Shaping an antibody against a mycobacterial MFS transporter

We start with an antibody Fv that sits across a helical stretch of its target and the loops next to it, with both the heavy and light chains making contact. The target is an MFS transporter from Mycobacterium sp., possibly just one domain of it. Every structure and every effect on binding here comes from a computational prediction, and none is measured.

Here is the target: VRYQVPAESLHDFMEAMTAVRQSRLRTGGHSWRLYHSAGQPDTFLERFTVGSWTEFERQRTERWLEYDTYGIKKAISFTVDRDRMYEYFLALRIRR

And here is the starting design: VH: QVQLVESGAEVKKPGSSVKVSCKASGGIFSNYGFSWVRQAPGQGPEWMGGILPFFKAAKYAPKFQGRVTITADDFAGTVYMELSSLRSEDTAMYYCAKGLDPEFFDDLDVWGKGTTVTVSS VL: QSVLTQPPSVSAAPGQKVTISCSGSSSNIGKNFVSWYQQLPGTAPKLLIYDDNKRASGIPDRFSGSKSGTSATLGITGLQTGDEADYYCGTLGGSGVVTLVFGGGTKLTVL

In silico complex, binder last:
Amino acid sequence: VRYQVPAESLHDFMEAMTAVRQSRLRTGGHSWRLYHSAGQPDTFLERFTVGSWTEFERQRTERWLEYDTYGIKKAISFTVDRDRMYEYFLALRIRR
Amino acid sequence: QVQLVESGAEVKKPGSSVKVSCKASGGIFSNYGFSWVRQAPGQGPEWMGGILPFFKAAKYAPKFQGRVTITADDFAGTVYMELSSLRSEDTAMYYCAKGLDPEFFDDLDVWGKGTTVTVSS
Amino acid sequence: QSVLTQPPSVSAAPGQKVTISCSGSSSNIGKNFVSWYQQLPGTAPKLLIYDDNKRASGIPDRFSGSKSGTSATLGITGLQTGDEADYYCGTLGGSGVVTLVFGGGTKLTVL
């Protein structure tokens, strides 16, 4: 998930992302990280991994709570671009 | 820019079902949440339910739970709403609308022109 | 009976200011963001305000939103005859299931 966060909102955004992390992990995600773009100072990338496509769909159909909705909406209220999207990547195995 | 076009107006008998389609064009279909909102003559809007196509997750207002089914076809870029066990009070304008974000179906920034469903005996 | 309560009507002369209230509860407005919609006669609703006070794309700055506690307010300055419409507040509400709820609407007449 990619976010655009102005500098004046950064502290509040970072604080709100604690609840987002908890929601992602509780609903079946793992290996959660938040990155700051080195080249675009207002751009942030949230990355987390789910075990399968079925587990990803269960995140919203079976595991989602009212609290998760309010927490994520709070975080995105500090962004300037609501036209963001999820991107999916399949893990590749690289032999060692 | 996204545009939403509902299927044509329908006249139905009580006890039957109706399925309305909403074709989305422009933008990326999975980037948005979609809602179905109806409005009876002289009344305010009433949210029926919504879908997050990215997650294949649908939610329904308690009033319509068990009578409404919302689905999406990502390849066709189309959202569907099916309302069963129709009654005369279901006569209304039915809108599809899109939200700003793939995780939510509120903040409805683009609306279709609506389609009329008339339920008469 | 609407979960969100709005006055049924308001009126003012061209060039004046009006406010439209939306009263809710701690389970909706008190913990979530409010949006406002304009519905011109014979048309679909149009998003004016989201996240309590942010204008949607293309909305002039004479439209404003605010929230205090469980109540939200839409402000319109420099009234024009083209502003004559129905206005609805909306928010996420919940009692276990997060749903979208609308106010009953306010008819604005520009005299």
């Amino acid at each position: 998930v990619r976010y655009q966060v102005p500098a004046e909102s950064l502290h509040d955004f970072m604080e709100a992302m604690t609840a987002v992390r908890q929601s992602r992990l509780r609903t079946g995600g793992h290996s959660w990280r938040l990155y700051h773009s080195a080249g675009q100072p207002d751009t942030f990338l949230e990355r987390f991994t789910v075990g399968s496509w079925t587990e990803f769909e269960r995140q919203r159909t079976e595991r989602w709570l009212e609290y998760d909705t309010y927490g994520i909406k709070k975080a995105i209220s500090f962004t300037v671009d609501r036209d963001r999207m999820y991107e999916y990547f399949l893990a590749l195995r690289i032999r060692r | 820019q996204v545009q939403l076009v509902e299927s044509g107006a329908e006249v139905k008998k009580p006890g039957s079902s109706v399925k309305v389609s909403c074709k989305a064009s422009g933008g990326i279909f999975s980037n948005y949440g979609f809602s179905w909102v109806r409005q009876a003559p002289g009344q305010g809007p009433e949210w029926m339910g919504g879908i997050l196509p990215f997650f294949k997750a649908a939610k329904y207002a308690p009033k319509f739970q068990g009578r409404v089914t919302i689905t999406a076809d990502d390849f066709a870029g189309t959202v569907y709403m099916e309302l069963s066990s129709l009654r005369s009070e279901d006569t209304a304008m039915y809108y599809c609308a899109k939200g700003l974000d793939p995780e939510f179906f509120d903040d409805l920034d683009v609306w279709g022109k609506g389609t009329t469903v008339t339920v008469s005996s | 009976q609407s979960v969100l309560t709005q006055p049924p009507s308001v009126s003012a002369a061209p060039g004046q200011k009006v406010t439209i209230s939306c009263s809710g509860s701690s389970s909706n407005i008190g913990k979530n963001f409010v949006s406002w919609y304009q519905q011109l006669p014979g048309t679909a609703p149009k998003l004016l305000i989201y996240d309590d006070n942010k204008r949607a794309s293309g909305i002039p700055d004479r439209f404003s939103g605010s929230k205090s506690g469980t109540s939200a307010t839409l402000g319109i300055t420099g009234l024009q005859t083209g502003d004559e419409a129905d206005y609805y507040c909306g928010t996420l509400g919940g009692s276990g299931v997060v749903t979208l709820v609308f106010g009953g609407g306010t008819k604005l007449t520009v005299l």

Numbering runs sequentially along each chain, without an antibody scheme. In the second heavy loop, Phe54 and Phe55 lie against a patch formed by target Phe56, Arg60, Tyr86 and Tyr88. The third heavy loop sets Phe104 against a helix and offers acidic side chains to target Arg24, Arg60, Lys73, Arg82 and Arg84. The light chain covers target residues from Glu66 to Arg82.

Our first step puts leucine in place of heavy Tyr32 and valine in place of heavy Phe104. Probably, says the prediction, the pair leaves the antibody binding about as tightly. Leucine gives up a hydrogen bond to target Asp83, and valine keeps target Thr69 and Lys73 but no longer reaches Ile72 or Ile76. New contacts, such as heavy Asn31 against target Tyr86, may compensate. We keep the starting design.

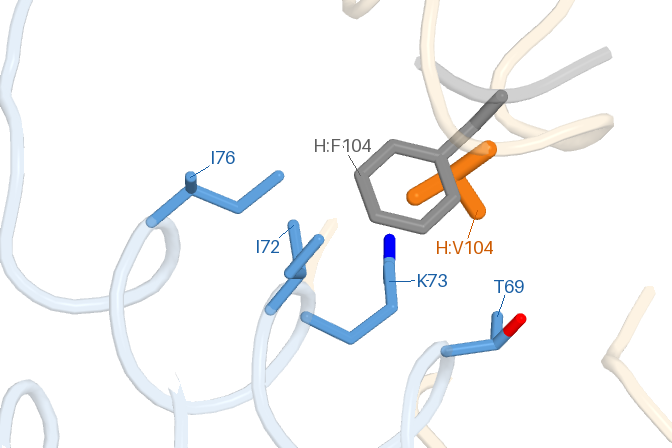
Valine (new, orange) in place of heavy Phe104 (old, gray), with target Thr69, Ile72, Lys73 and Ile76 in blue. Dashes in these pictures mark polar contacts in a single prediction; only those that persist from model to model count as bonds in the text.

With glutamate in place of light Tyr50, predicted binding is severely impaired. This framework tyrosine rests against target Arg82. An acid might seem a natural partner for arginine, but the variant cannot be placed on the target with confidence, so we can only suspect that the ring's broad surface matters.

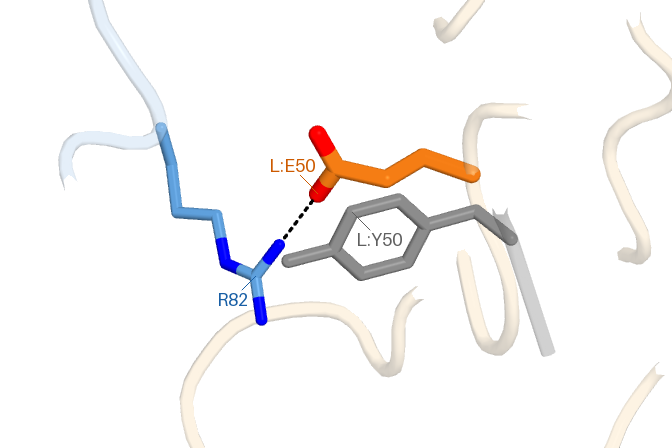
Glutamate in place of light Tyr50, beside target Arg82.

As long as it carries tyrosine in place of heavy Phe54, the antibody is expected to track the best design so far closely. The ring stays on target Phe56 and Tyr88 and trades Tyr86 for Trp53. This aromatic patch seems to accept either ring, and we keep phenylalanine.

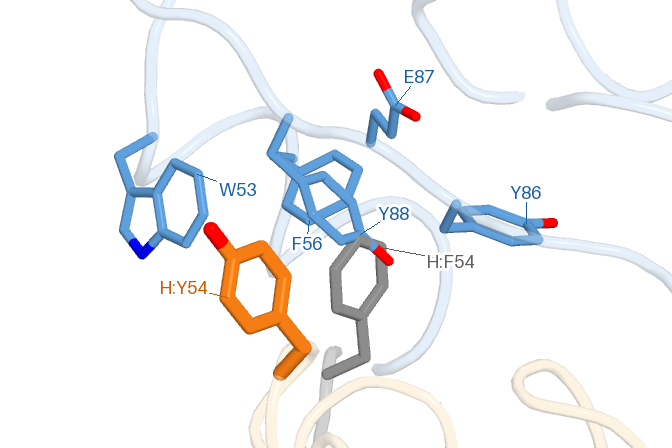
Tyrosine in place of heavy Phe54, among target Trp53, Phe56, Tyr86 and Tyr88.

Next come isoleucine in place of heavy Lys56 and arginine in place of heavy Pro102. Together they probably leave modelled binding about where it is. Isoleucine lets go of target Glu57 and only grazes Thr61, while arginine, in the third loop, leans on target Tyr86 and hydrogen bonds to Tyr88. A loss and a gain may be cancelling, and neither substitution is kept.

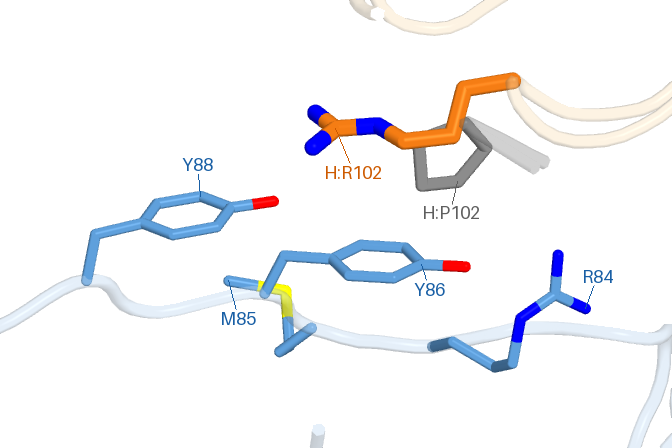
Arginine in place of heavy Pro102, near target Arg84, Tyr86 and Tyr88.

With aspartate in place of heavy Lys56 and tryptophan in place of heavy Phe104, computed binding is greatly impaired. There is no reliable structure to inspect. Aspartate could repel target Glu57, which the lysine touches, and tryptophan could be too bulky against target Ile72 and Ile76, but we cannot separate the two.

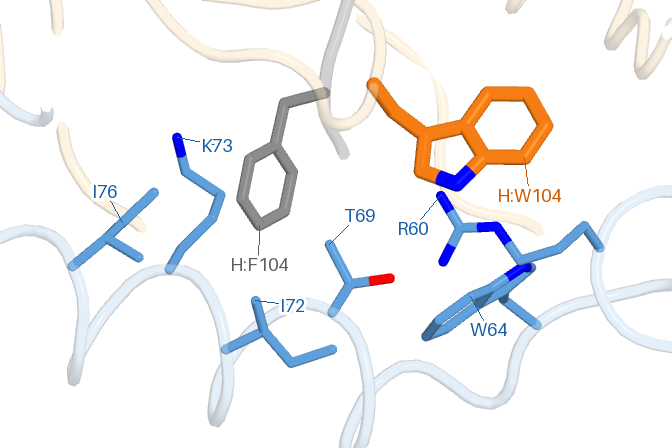
Tryptophan in place of heavy Phe104, with target Trp64, Thr69, Ile72, Lys73 and Ile76.

Given tyrosine in place of both heavy Phe55 and heavy Asp107, the antibody is predicted to fall far short of the best design so far. Again, no trustworthy arrangement emerges. The first substitution adds a hydroxyl to a ring lying on target Phe56 and Arg60. The second removes the charge that pairs with target Lys73 and Arg82, a bigger chemical change, though this step cannot assign blame.

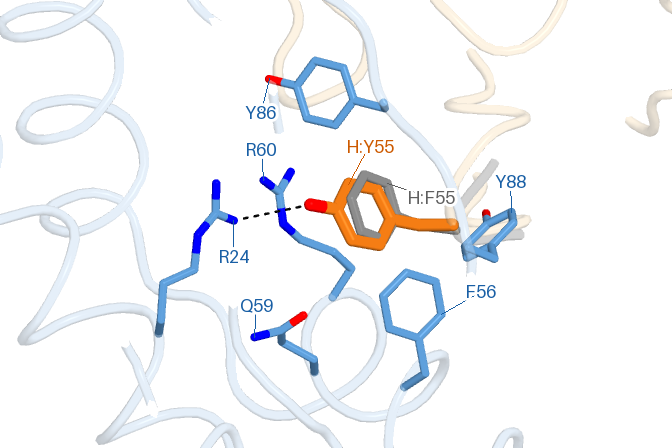
Tyrosine in place of heavy Phe55, near target Phe56, Arg60, Tyr86 and Tyr88.

Now take lysine in place of heavy Pro102. By the prediction, this probably leaves the antibody binding more tightly. Proline only brushes target Tyr86, whereas lysine lays its long side chain against it. Heavy Glu103 exchanges its salt bridge to target Arg24 for one to Arg84, and heavy Ala57 and Lys59 reach target Thr61, although light Lys31 loses its bridge to target Glu66. Removing proline's backbone constraint may help the loop settle. We carry this lysine forward.

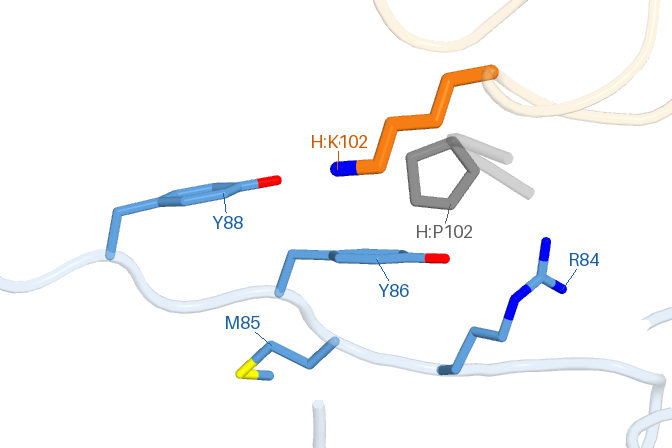
Lysine in place of heavy Pro102, near target Arg84, Tyr86 and Tyr88.

Next door, with glycine in place of heavy Asp101, predicted binding is impaired. The aspartate forms a salt bridge with target Arg84, and glycine makes no lasting contact. New light chain hydrogen bonds to target Glu66 and Ser77 apparently cannot make up for the missing charge, or perhaps for a looser loop. Aspartate stays.

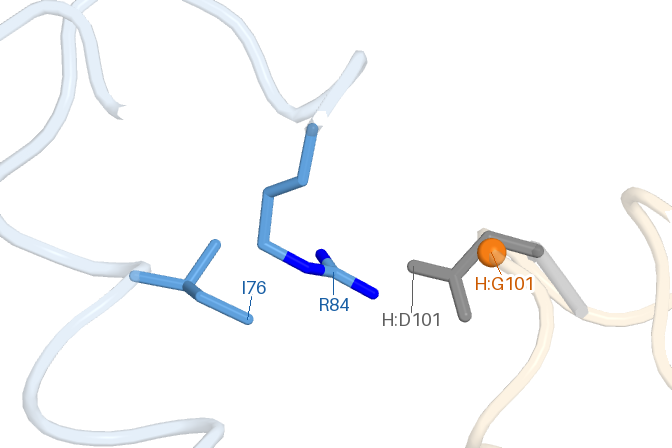
Glycine in place of heavy Asp101, with target Ile76 and Arg84.

With glutamate in place of heavy Asp107, the antibody is expected to stay level with the best design so far. At this stage the aspartate pairs only with target Lys73, and the longer glutamate reaches Arg82 as well. An added salt bridge need not bring a gain, perhaps because ordering a flexible side chain has a cost. We keep aspartate.

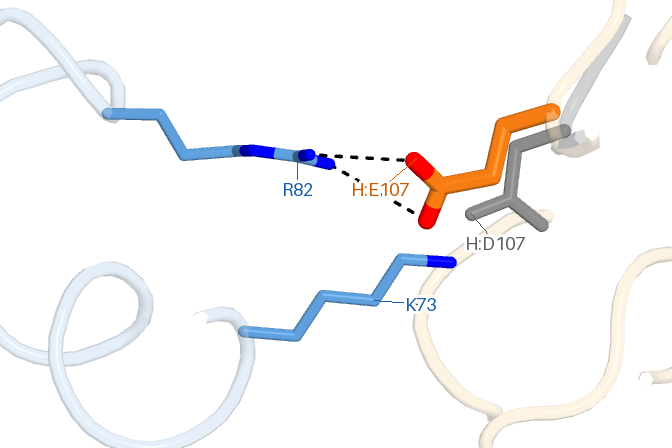
Glutamate in place of heavy Asp107, with target Lys73 and Arg82.

Probably, glutamine in place of heavy Phe104 leaves the modelled complex about as tight. The ring's packing against target Thr69, Lys73 and Ile76 gives way to glancing contacts with Arg60, Thr69 and Ile72. Meanwhile heavy Lys102 gains a salt bridge to target Asp83, while its acidic neighbours lose theirs to target Arg84. These contacts do not readily explain the tie, and phenylalanine remains.

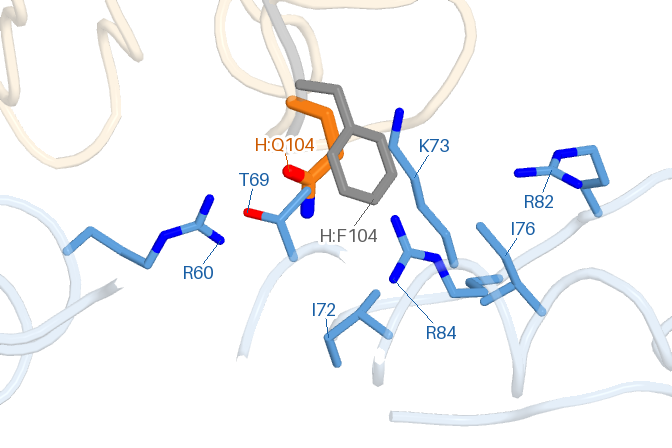
Glutamine in place of heavy Phe104, among target Arg60, Thr69, Ile72, Lys73 and Ile76.

In the third light loop, with lysine in place of light Leu92, computed binding is weakened. Leucine nestles against target Glu66 and Thr69. Lysine makes a salt bridge to that glutamate, but the backbone of light Gly93 loses its hydrogen bond to it, and heavy chain contacts with target Arg60 and Thr61 drop away. Close packing seems worth more here than a charge pair, so leucine stays.

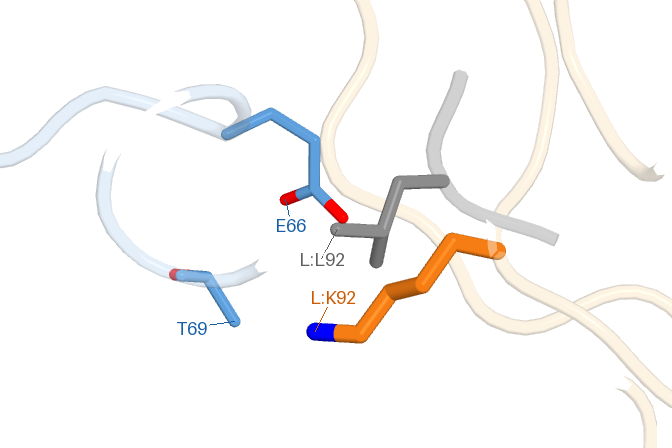
Lysine in place of light Leu92, beside target Glu66 and Thr69.

As long as it has proline in place of light Val98, the antibody is predicted to outbind the best design so far. Valine touches target Leu65 and Glu66. Proline keeps both and adds Trp64, although light Thr99 gives up a backbone hydrogen bond to target Glu66. The compact ring may fit this target loop better while stiffening its own. We adopt it.

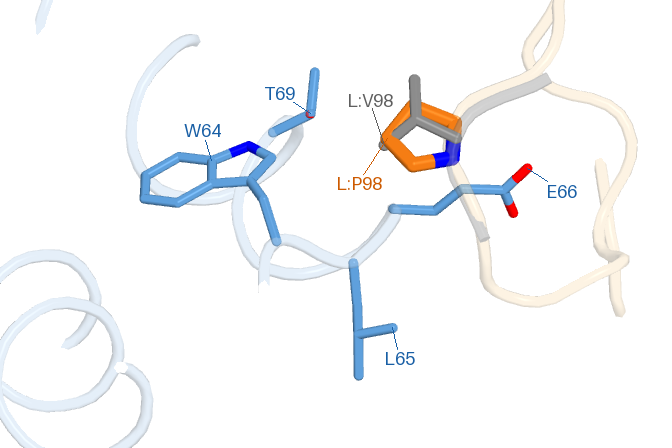
Proline in place of light Val98, with target Trp64, Leu65 and Glu66.

With glutamate in place of heavy Leu52 and tyrosine in place of heavy Phe55, predicted binding is improved. Leucine hardly reaches target Arg60, but glutamate forms a salt bridge with it. The tyrosine stays against that arginine and shifts from target Tyr86 to Phe56. An acid and a ring are plausible partners for one arginine, though neither can take the credit alone. Both go forward.

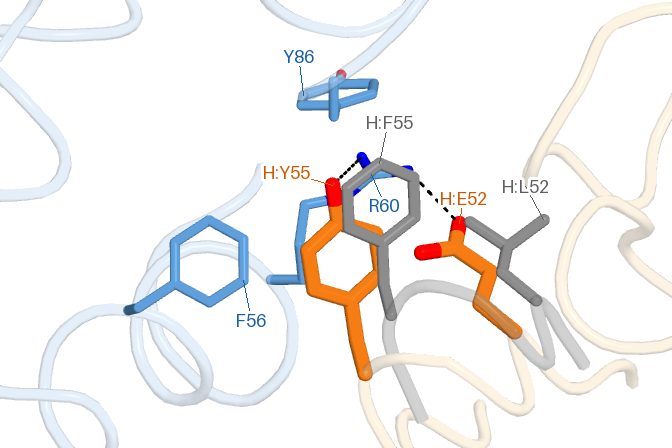
Glutamate in place of heavy Leu52 and tyrosine in place of heavy Phe55, with target Phe56, Arg60 and Tyr86.

The next step puts phenylalanine back in place of heavy Tyr55, and methionine in place of light Phe33. Probably, this leaves the modelled antibody binding less tightly. Methionine touches the same target residues as the ring it replaces: Tyr70, Lys73 and Lys74. Heavy Phe55 touches more of the target, yet the salt bridge from heavy Glu52 to target Arg60 disappears. Either substitution could be responsible, and we keep neither.

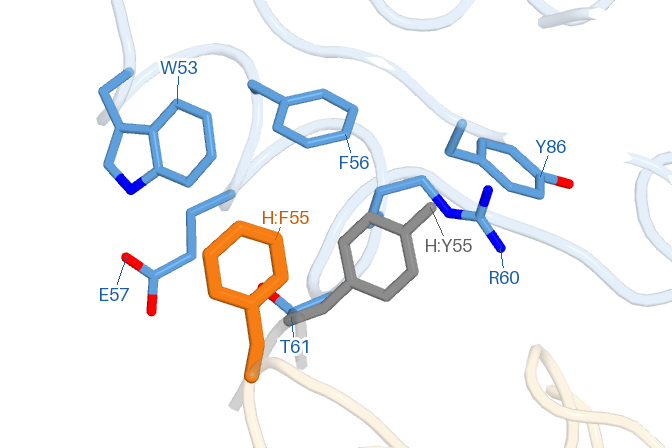
Phenylalanine in place of heavy Tyr55, among target Trp53, Phe56, Glu57, Arg60 and Thr61.

With phenylalanine in place of heavy Tyr55 and valine in place of heavy Phe104, the antibody is expected to underperform the best design so far by a wide margin. Both positions lose target Arg60, and valine also misses Trp64 and Ile72. Since this valine is tolerated in our first step, any cost it carries seems to depend on its surroundings. We drop the pair.

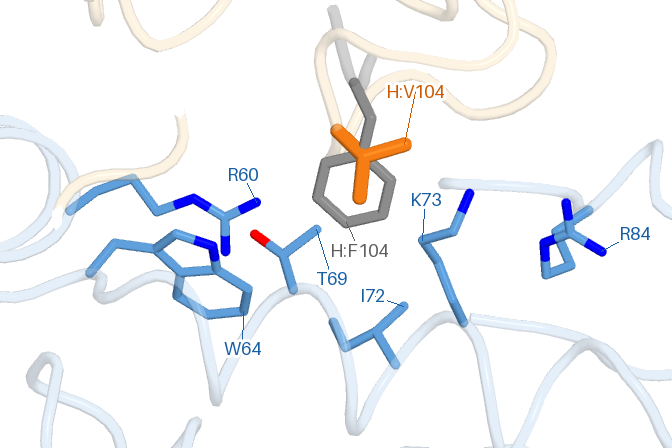
Valine in place of heavy Phe104, with target Arg60, Trp64, Thr69, Ile72 and Lys73.

With valine back in place of light Pro98, computed binding is impaired. The contact with target Trp64 vanishes, and the hydrogen bond from light Thr99 to target Glu66 returns. This mirrors the earlier step and supports the proline's own contribution, so it stays.

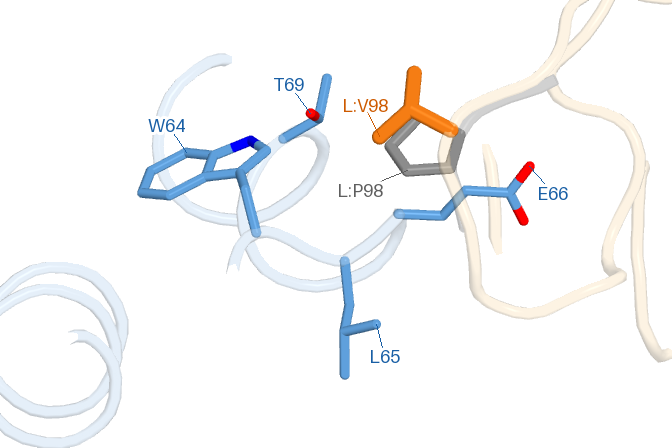
Valine in place of light Pro98, with target Trp64, Leu65 and Glu66.

Now combine phenylalanine in place of heavy Tyr55 with glycine in place of light Asn32. The prediction is that these probably leave the antibody binding much less tightly. Asparagine, in the first light loop, hydrogen bonds to target Glu66, while glycine merely skims Tyr70. Heavy Glu52 again loses its bridge to target Arg60. Losing polar anchors on both chains may explain the size of the drop, and we take neither substitution.

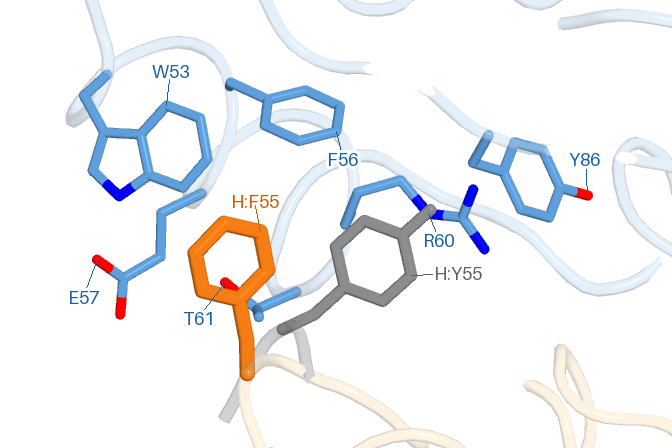
Phenylalanine in place of heavy Tyr55, near target Trp53, Phe56, Arg60 and Tyr86.

With methionine alone in place of light Phe33, the antibody is predicted to trail the best design so far. Methionine holds on to target Tyr70 and Lys74 but loses Lys73, suggesting that a flat ring covers this helix better than a flexible chain. It could also account for the earlier loss when paired with heavy Phe55, so the value of tyrosine there remains unsettled.

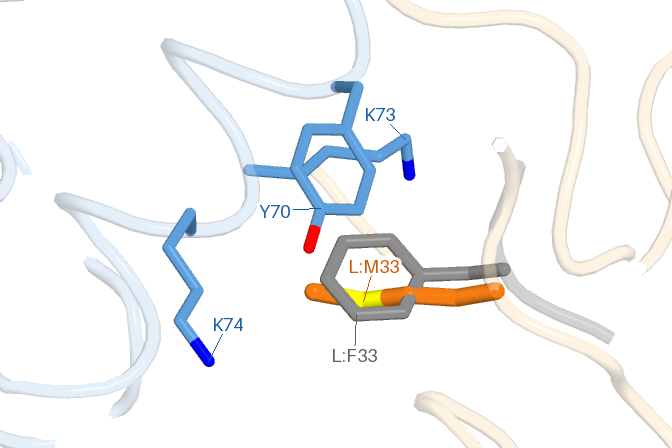
Methionine in place of light Phe33, with target Tyr70, Lys73 and Lys74.

The best design overall carries heavy Glu52, Tyr55 and Lys102, together with light Pro98. It is predicted to bind far better than the starting design, with moderate confidence in the modelled interface.

Here is its sequence: VH: QVQLVESGAEVKKPGSSVKVSCKASGGIFSNYGFSWVRQAPGQGPEWMGGIEPFYKAAKYAPKFQGRVTITADDFAGTVYMELSSLRSEDTAMYYCAKGLDKEFFDDLDVWGKGTTVTVSS VL: QSVLTQPPSVSAAPGQKVTISCSGSSSNIGKNFVSWYQQLPGTAPKLLIYDDNKRASGIPDRFSGSKSGTSATLGITGLQTGDEADYYCGTLGGSGVPTLVFGGGTKLTVL

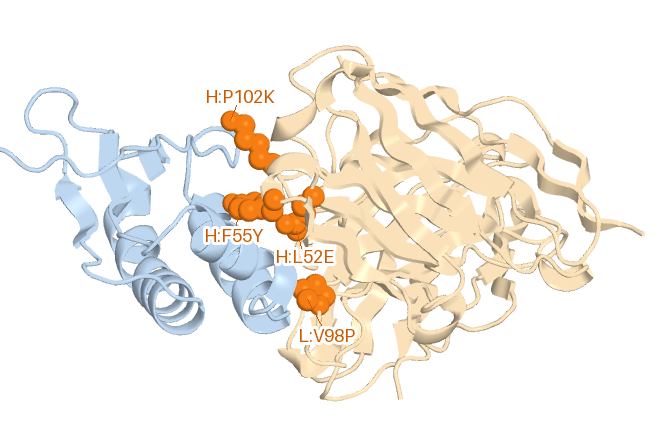
The whole final complex, with the target pale blue, the antibody pale orange and the substituted side chains as orange spheres.

So what does this target want? The predictions favor an acidic third heavy loop, with Asp101, Glu103, Asp106 and either acid at 107 facing target Lys73, Arg82 and Arg84. Within that loop they prefer lysine to proline at 102, where it ends up paired with target Asp83. In the second heavy loop, they accept phenylalanine or tyrosine at 54 against the target's aromatic patch, and favor Glu52 with Tyr55, as a pair, around target Arg60. On the light chain they favor shape and packing: proline at 98 against target Trp64, leucine at 92 beside target Glu66, and aromatic rings at 33 and 50 against target Lys73 and Arg82 respectively.

They argue against stripping the side chain from heavy Asp101, putting methionine at light 33, or trading packing for charge at light 50 or 92, however complementary that charge looks. Heavy Phe104 tolerates some change, but it is safest retained, as are light Asn32 and an acid at heavy 107, because combinations that replace them bring large predicted losses.